# Side-chain swaps in a nanobody against dephospho-CoA kinase

Target, dephospho-CoA kinase from Staphylococcaceae: MNSIIGLTGGIASGKSTASAYIEDRGYPVLDADKFSRKATAKGGPSYPGIIEAFGEDILAPDGEIDRQKLGSIIFSDPRRRKVLNGLVHPEIRRMMNEERDRLLKENHVFLDIPLLFENGLDDQCDITLTVYVDESTQKSRLMERNGLSGAEAESRIGSQMPLSEKRDRSDHVLDNSGSRENLYEQIEQFLAKIEK

Starting nanobody: QVQLQESGGGLVQPGGSLRLSCTASESLSSINNVGWYRQISGKERELVARIRIKSGSTDYSDSVKGRFTITRDNTKNTVYLQMNSLKRGDTAVYYCNAFLEFLFLELDIWGQGTQVTVSS

This is the structural model for those sequences.
Amino acid sequence: MNSIIGLTGGIASGKSTASAYIEDRGYPVLDADKFSRKATAKGGPSYPGIIEAFGEDILAPDGEIDRQKLGSIIFSDPRRRKVLNGLVHPEIRRMMNEERDRLLKENHVFLDIPLLFENGLDDQCDITLTVYVDESTQKSRLMERNGLSGAEAESRIGSQMPLSEKRDRSDHVLDNSGSRENLYEQIEQFLAKIEK
Amino acid sequence: QVQLQESGGGLVQPGGSLRLSCTASESLSSINNVGWYRQISGKERELVARIRIKSGSTDYSDSVKGRFTITRDNTKNTVYLQMNSLKRGDTAVYYCNAFLEFLFLELDIWGQGTQVTVSS
Repeated sequence: MNSIIGLTGGIASGKSTASAYIEDRGYPVLDADKFSRKATAKGGPSYPGIIEAFGEDILAPDGEIDRQKLGSIIFSDPRRRKVLNGLVHPEIRRMMNEERDRLLKENHVFLDIPLLFENGLDDQCDITLTVYVDESTQKSRLMERNGLSGAEAESRIGSQMPLSEKRDRSDHVLDNSGSRENLYEQIEQFLAKIEK
Repeated sequence: QVQLQESGGGLVQPGGSLRLSCTASESLSSINNVGWYRQISGKERELVARIRIKSGSTDYSDSVKGRFTITRDNTKNTVYLQMNSLKRGDTAVYYCNAFLEFLFLELDIWGQGTQVTVSS
């Protein structure tokens, strides 16, 4: 029987490296952030409702939603944040569930969800898998890779459940404190387990 | 705009206590986490304590564990830092930070800072 695997991690834990490897091995990986972009893109199911609620002034010249313009409205108005949330989250959930169910007929399906545990989405998964590094590694990677100050990195790390807690709640852990080759070996061991 | 107002700083003797307040201009439920940071003269701003608003979980720097406590009062949109057993090394400007995240956008909001001076 094919399984739904919840793949999560923390900010800067290397989850994308793991998901890319899993995808190259032939497993479907459904990325929650990609579905969010699809839902809000021109032609997406959330797009008409967003324009209706916020007006055309939030559009860039190419007709796509200008994230900075929308953000300035959302951060200043809690009621409009709630409106946007109601327009977007149901569509993301619907699209992901439909694609998951279609693909599950033929293979195991990985759901790449950064806030897997925070949003209680682990209940939809047969197996949970966390890409783990310690917090000091998260901080240094955010500062180096994203150009963030130490304080900015701290606030982003604080935006999610501690990564050690995600590790402790997961069925399996991929430790990304070493080389990419070490990470890939761990992924291969995990895949061998789910293939029987 | 979300705004933060800090209060409670001042002059205190070693071993004394102070309580800092950080009041947000809107409900705390719209804020992801609140952190207290301090800037000791000549050094970079460093995290002292953090509270995740939804879960209530807290983090403390090693230098303040057991002496400082961060708490929240959602009815007053306020986060407190109780500072006990103050030492001369705790002298700094203390800043409140609120991190907001919604969908694809992130924003740090900072207070103006409040001076804490531990001196005899």

The site has two patches. On one, the binder's CDR3 loop lies against the target's hydrophobic Ile74, Phe75 and Leu84, flanked by Arg67 and Arg81. On the other, all three binder loops and part of the framework meet target Ala151 through Pro162, a stretch offering charged side chains and backbone hydrogen bonds.

None of these designs has been made or assayed; all structures and outcomes are computed. Numbering is sequential along each chain, with no antibody scheme. Each step makes swaps in the current lead, the best binder so far, and is compared with it.

## 1. What comes of asparagine 33 to glutamine and leucine 105 to tyrosine?

Prediction: The variant ranks far worse, and the starting design stays.

Binder Asn33 hydrogen-bonds to the backbone of target Ser155 and Gly158, while binder Leu105 rests against target Arg67 and Phe75. Larger side chains may not fit, but the variant cannot be placed reliably on the target, so the cause is uncertain.

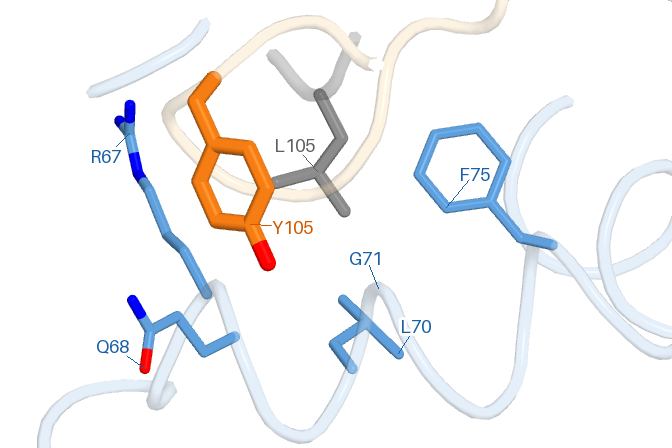
Leucine 105 to tyrosine, overlaid on the earlier pose, with the old side chain gray, the new one orange and target residues including Arg67 and Phe75 blue. Here and below, any dashes link polar atoms that lie close in one sampled model; a bond that most other predictions lack is treated as absent in the text.

## 2. How do arginine 50 to valine and phenylalanine 102 to tryptophan fare?

Prediction: A much weaker binder is expected, and neither swap is kept.

Binder Arg50 forms salt bridges with target Glu135 and Glu154, which valine cannot make. Binder Phe102 nestles among target Ile74, Arg81, Leu84 and Asn85, where tryptophan might be crowded. Without a dependable model of the variant, either could be responsible.

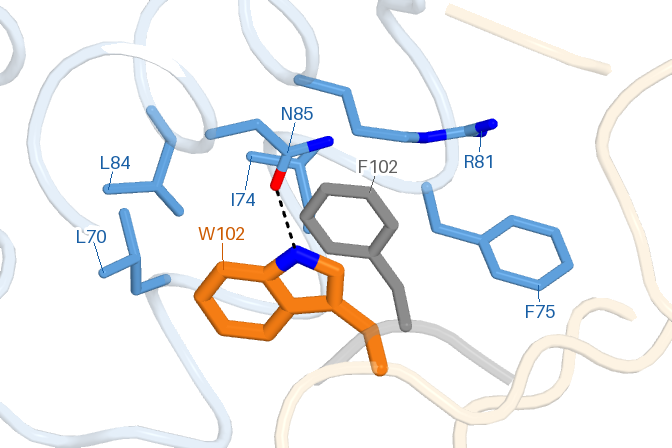
Phenylalanine 102 to tryptophan, with target Ile74, Arg81, Leu84 and Asn85.

## 3. What about phenylalanine 104 to leucine and glutamate 106 to valine?

Prediction: This pair ranks far worse and is dropped.

In the lead, binder Phe104 lies against target Arg67, and binder Glu106 pairs with target Arg156. The swaps remove a ring and a charge and might reshape CDR3, though no trustworthy structure emerges to show it.

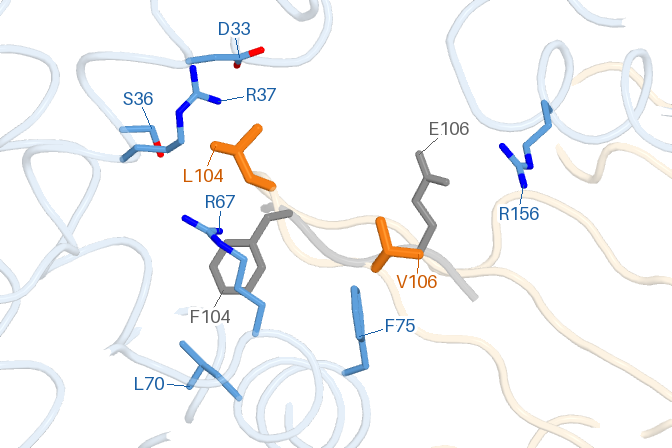
Phenylalanine 104 to leucine and glutamate 106 to valine, with target Arg67, Phe75 and Arg156.

## 4. What follows from leucine 100 to tyrosine and leucine 103 to histidine?

Prediction: The ranking is about the same, so the lead stands.

Binder position 100 gives up target Phe75 and only grazes Arg81. Binder His103 keeps leucine's contact with target Leu84, adds Val88 and hydrogen-bonds to Asn85. Loss and gain may cancel.

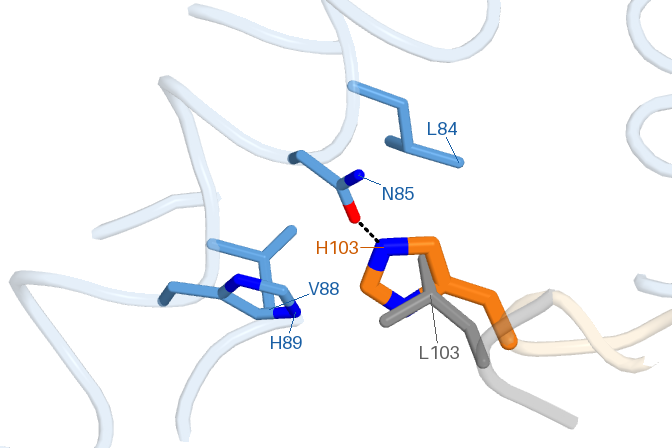
Leucine 103 to histidine, with target Leu84, Asn85, Val88 and His89.

## 5. What does leucine 100 to phenylalanine do?

Prediction: It ranks better and becomes the current lead.

Binder Phe100 retains leucine's contact with target Phe75 and also reaches Arg81. A flat ring plausibly suits both an aromatic neighbor and arginine's planar, charged end. Tyrosine does not settle this way in step 4, perhaps because of its hydroxyl or the accompanying swap.

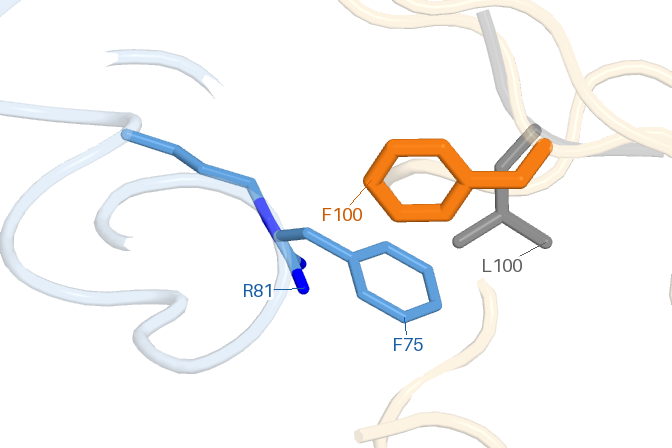
Leucine 100 to phenylalanine, with target Phe75 and Arg81.

## 6. How do phenylalanine 104 to histidine and leucine 107 to lysine fare?

Prediction: The variant is expected to be a stronger binder, and both swaps carry forward.

Binder Phe104 contacts target Arg67, Leu70 and Gly71, whereas histidine merely brushes Asp33 and Arg67. Binder Lys107 lies against target Phe75, as leucine does. These contacts do not explain the gain, and this step alone cannot credit either swap.

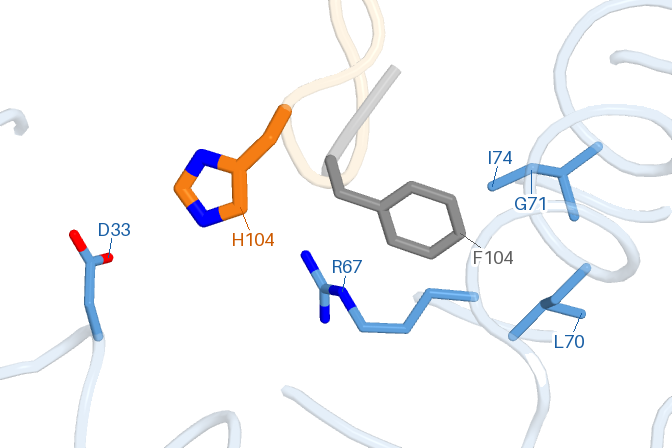
Phenylalanine 104 to histidine, with target Asp33, Arg67, Leu70 and Gly71.

## 7. What does serine 30 to glycine do?

Prediction: The ranking hardly moves, and serine stays.

In this lead, binder Ser30 only skims target Pro78 and Arg81, and glycine still skims Arg81. There seems to be little to lose.

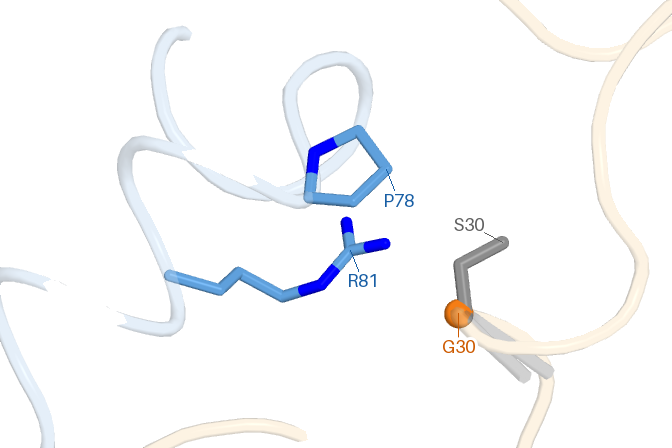
Serine 30 to glycine, with target Pro78 and Arg81.

## 8. What comes of glutamate 101 to lysine and histidine 104 to phenylalanine?

Prediction: Together they rank better, giving a new lead.

Where histidine makes only glancing contact, binder Phe104 again sits against target Arg67, Leu70 and Gly71. Binder Glu101 has no steady partner, and lysine just reaches target Ser159. Restored packing is a plausible cause, but the charge reversal may also contribute.

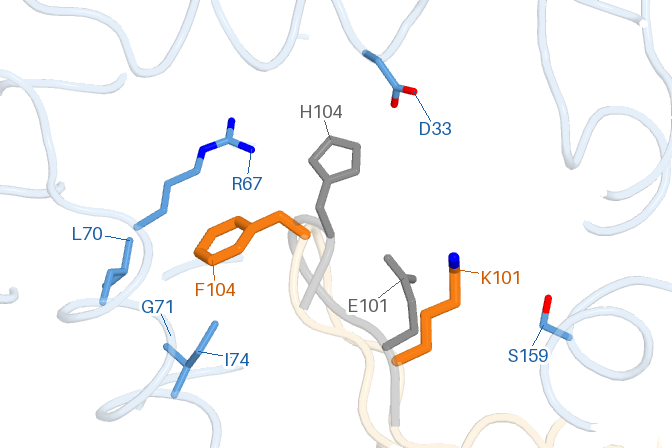
Histidine 104 to phenylalanine and glutamate 101 to lysine, with target Arg67, Leu70, Gly71 and Ser159.

## 9. What happens with lysine 107 to leucine?

Prediction: A weaker binder is expected, so lysine remains.

Both side chains contact target Phe75, leaving the difference unexplained by contacts. Lysine may lay its carbon chain on the ring while its charged tip stays in water. This lone reversal supports lysine here and suggests that it helps in step 6.

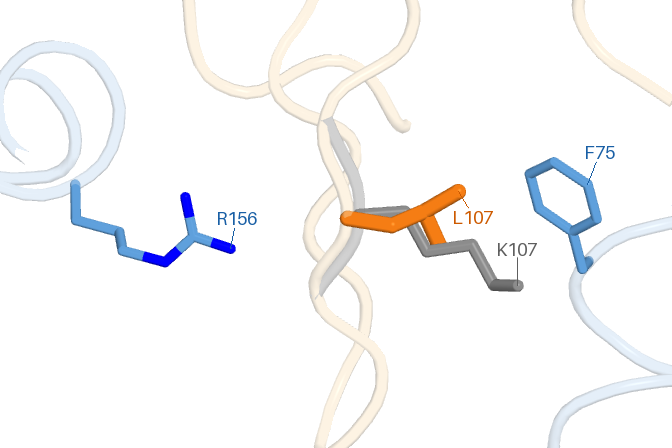
Lysine 107 to leucine, with target Phe75 and Arg156.

## 10. What about phenylalanine 102 to aspartate and phenylalanine 104 to asparagine?

Prediction: The pair ranks about level with the lead and is not adopted.

Binder Asp102 keeps target Ile74 and trades packing against Arg81 and Asn85 for a salt bridge to Arg81. Binder Asn104 keeps target Arg67 and exchanges Leu70 and Gly71 for Gln68, with a backbone hydrogen bond. Polar contacts apparently compensate for the rings, even though binder Glu26 loses its bridge to target Arg81.

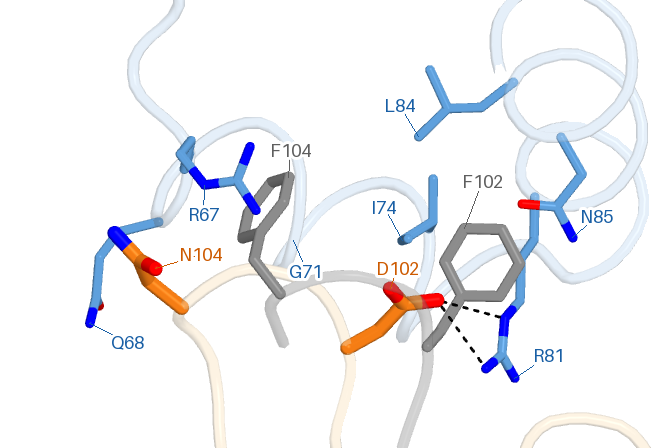
Phenylalanine 102 to aspartate and phenylalanine 104 to asparagine, with target Arg67, Gln68, Ile74 and Arg81.

## 11. What does lysine 54 to arginine do?

Prediction: Expected binding is essentially unchanged, and lysine stays.

Binder Lys54 scarcely reaches target Asn119, while arginine hydrogen-bonds to it. A bond at the rim may be worth little more than the bonds to water it replaces.

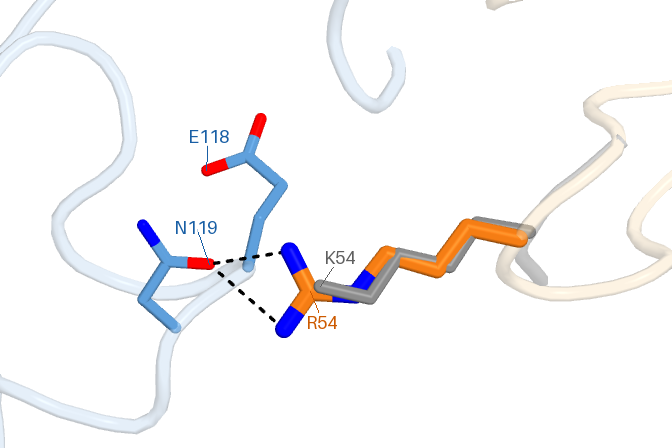
Lysine 54 to arginine, with target Glu118 and Asn119.

## 12. How do serine 30 to glycine and lysine 101 to serine fare?

Prediction: They rank much like the lead, which is retained.

Binder position 30 loses its hydrogen bond and packing with target Arg81, but neighboring binder Ser29 gains a backbone hydrogen bond to that arginine. Binder position 101 loses its faint touch on target Ser159. Lysine therefore seems dispensable at 101.

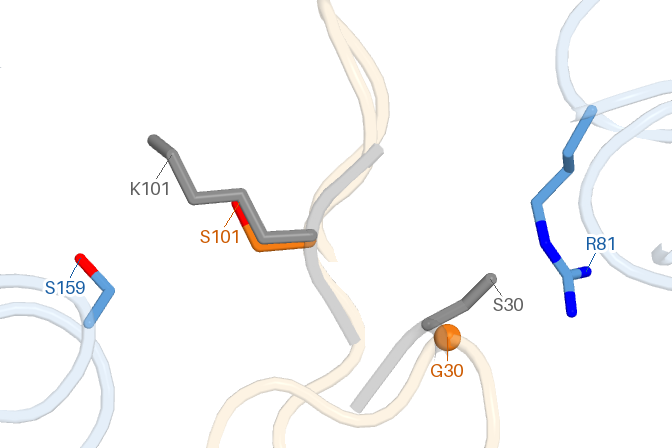
Serine 30 to glycine and lysine 101 to serine, with target Arg81 and Ser159.

## 13. What follows from arginine 50 to tyrosine and aspartate 108 to isoleucine?

Prediction: The design ranks far worse and is set aside.

Binder Tyr50 still meets target Gly158 but lacks arginine's salt bridge and backbone hydrogen bond to Glu154. Binder Ile108 rests on target Glu152, removing a close pairing of like charges, but forfeits aspartate's bonds to Ser155 and Arg156. Losing these polar links probably drives the drop, though each swap's share is unknown.

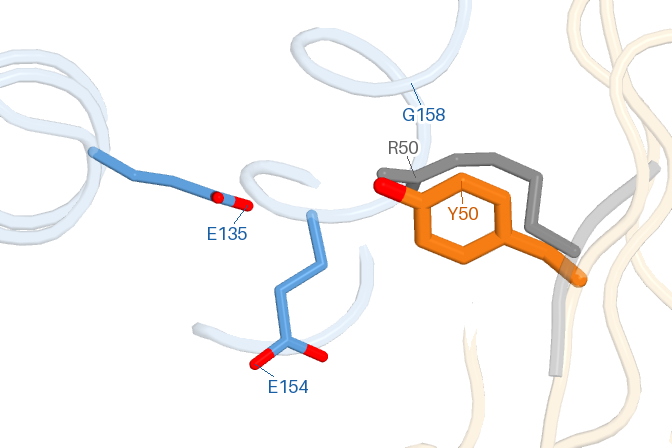
Arginine 50 to tyrosine, with target Glu135, Glu154 and Gly158.

## 14. What comes of serine 30 to aspartate and glutamate 106 to aspartate?

Prediction: Similar binding is expected, and the lead holds.

Binder Asp30 replaces serine's hydrogen bond to target Arg81 with a salt bridge, perhaps adding little because binder Glu26 already supplies one. Binder Glu106 by now only brushes target Arg156, so shortening it removes very little contact.

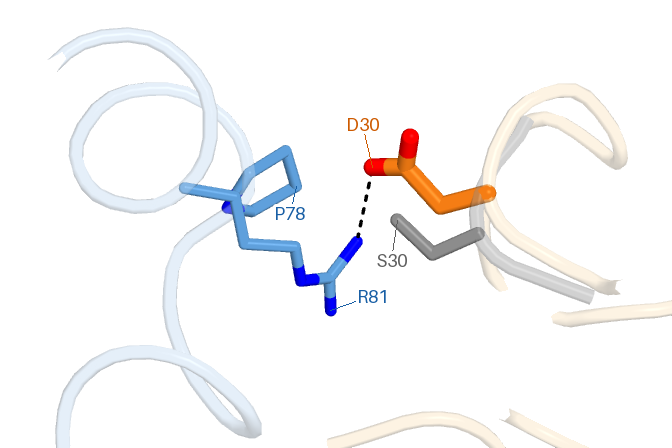
Serine 30 to aspartate, with target Pro78 and Arg81.

## 15. What about arginine 50 to proline and phenylalanine 104 to tryptophan?

Prediction: This is expected to be a far weaker binder, and neither swap is kept.

Binder Pro50 loses arginine's hold on target Glu154 and Gly158, and binder Asn32 and Asn33 each lose a hydrogen bond to the target backbone. Binder Trp104 gives up target Gly71 but keeps Arg67 and Leu70, and bonds to the Arg67 backbone. Proline, which can also distort a strand, is the likelier cause, but it is not tried alone.

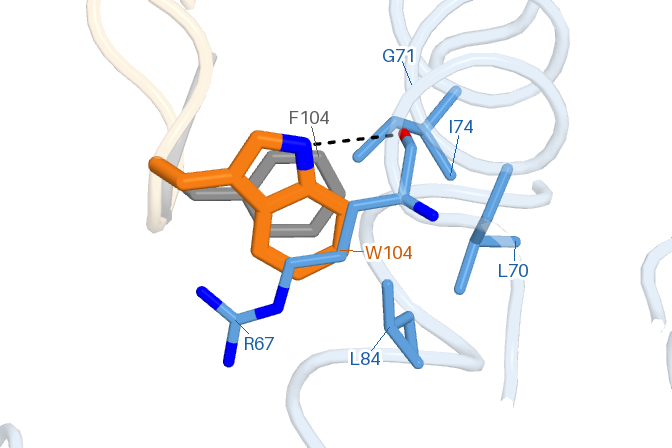
Phenylalanine 104 to tryptophan, with target Arg67, Leu70 and Gly71.

## The best design

The lead from step 8 ranks far better than the start, and its interface is predicted with confidence. It carries leucine 100 to phenylalanine, glutamate 101 to lysine and leucine 107 to lysine.

Final sequence: QVQLQESGGGLVQPGGSLRLSCTASESLSSINNVGWYRQISGKERELVARIRIKSGSTDYSDSVKGRFTITRDNTKNTVYLQMNSLKRGDTAVYYCNAFFKFLFLEKDIWGQGTQVTVSS

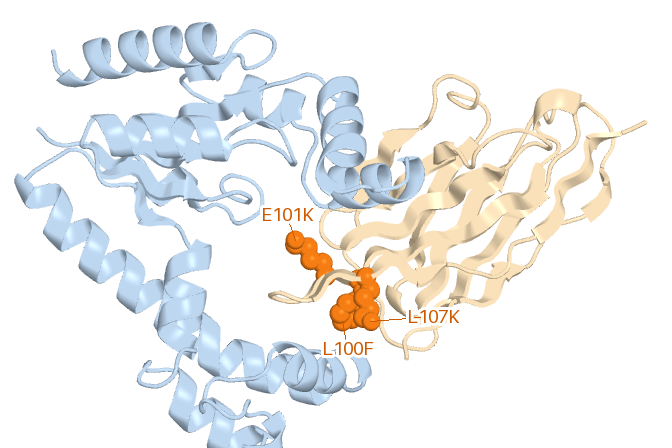
The whole final complex, with the target pale blue, the binder pale orange and side chains that differ from the start as orange spheres.

## What this target wants

Around target Phe75 and Arg81, the predictions favor phenylalanine at binder position 100 and lysine at 107, each outranking leucine in a single swap. Binder Phe102 and Phe104 add packing, although aspartate and asparagine together do about as well.

On the polar patch, they favor keeping binder Arg50 opposite target Glu154, binder Asp108 opposite target Arg156, and binder Asn33 against the target backbone. Every variant that replaces one of these ranks far worse, though always with a second swap present.

Binder positions 30, 54 and 101 look tolerant, and extra polar bonds at 30 and 54 bring no predicted gain. The main thing to avoid is trading the charged anchors for uncharged side chains. Leucine at binder 104 combined with valine at 106 is also strongly disfavored.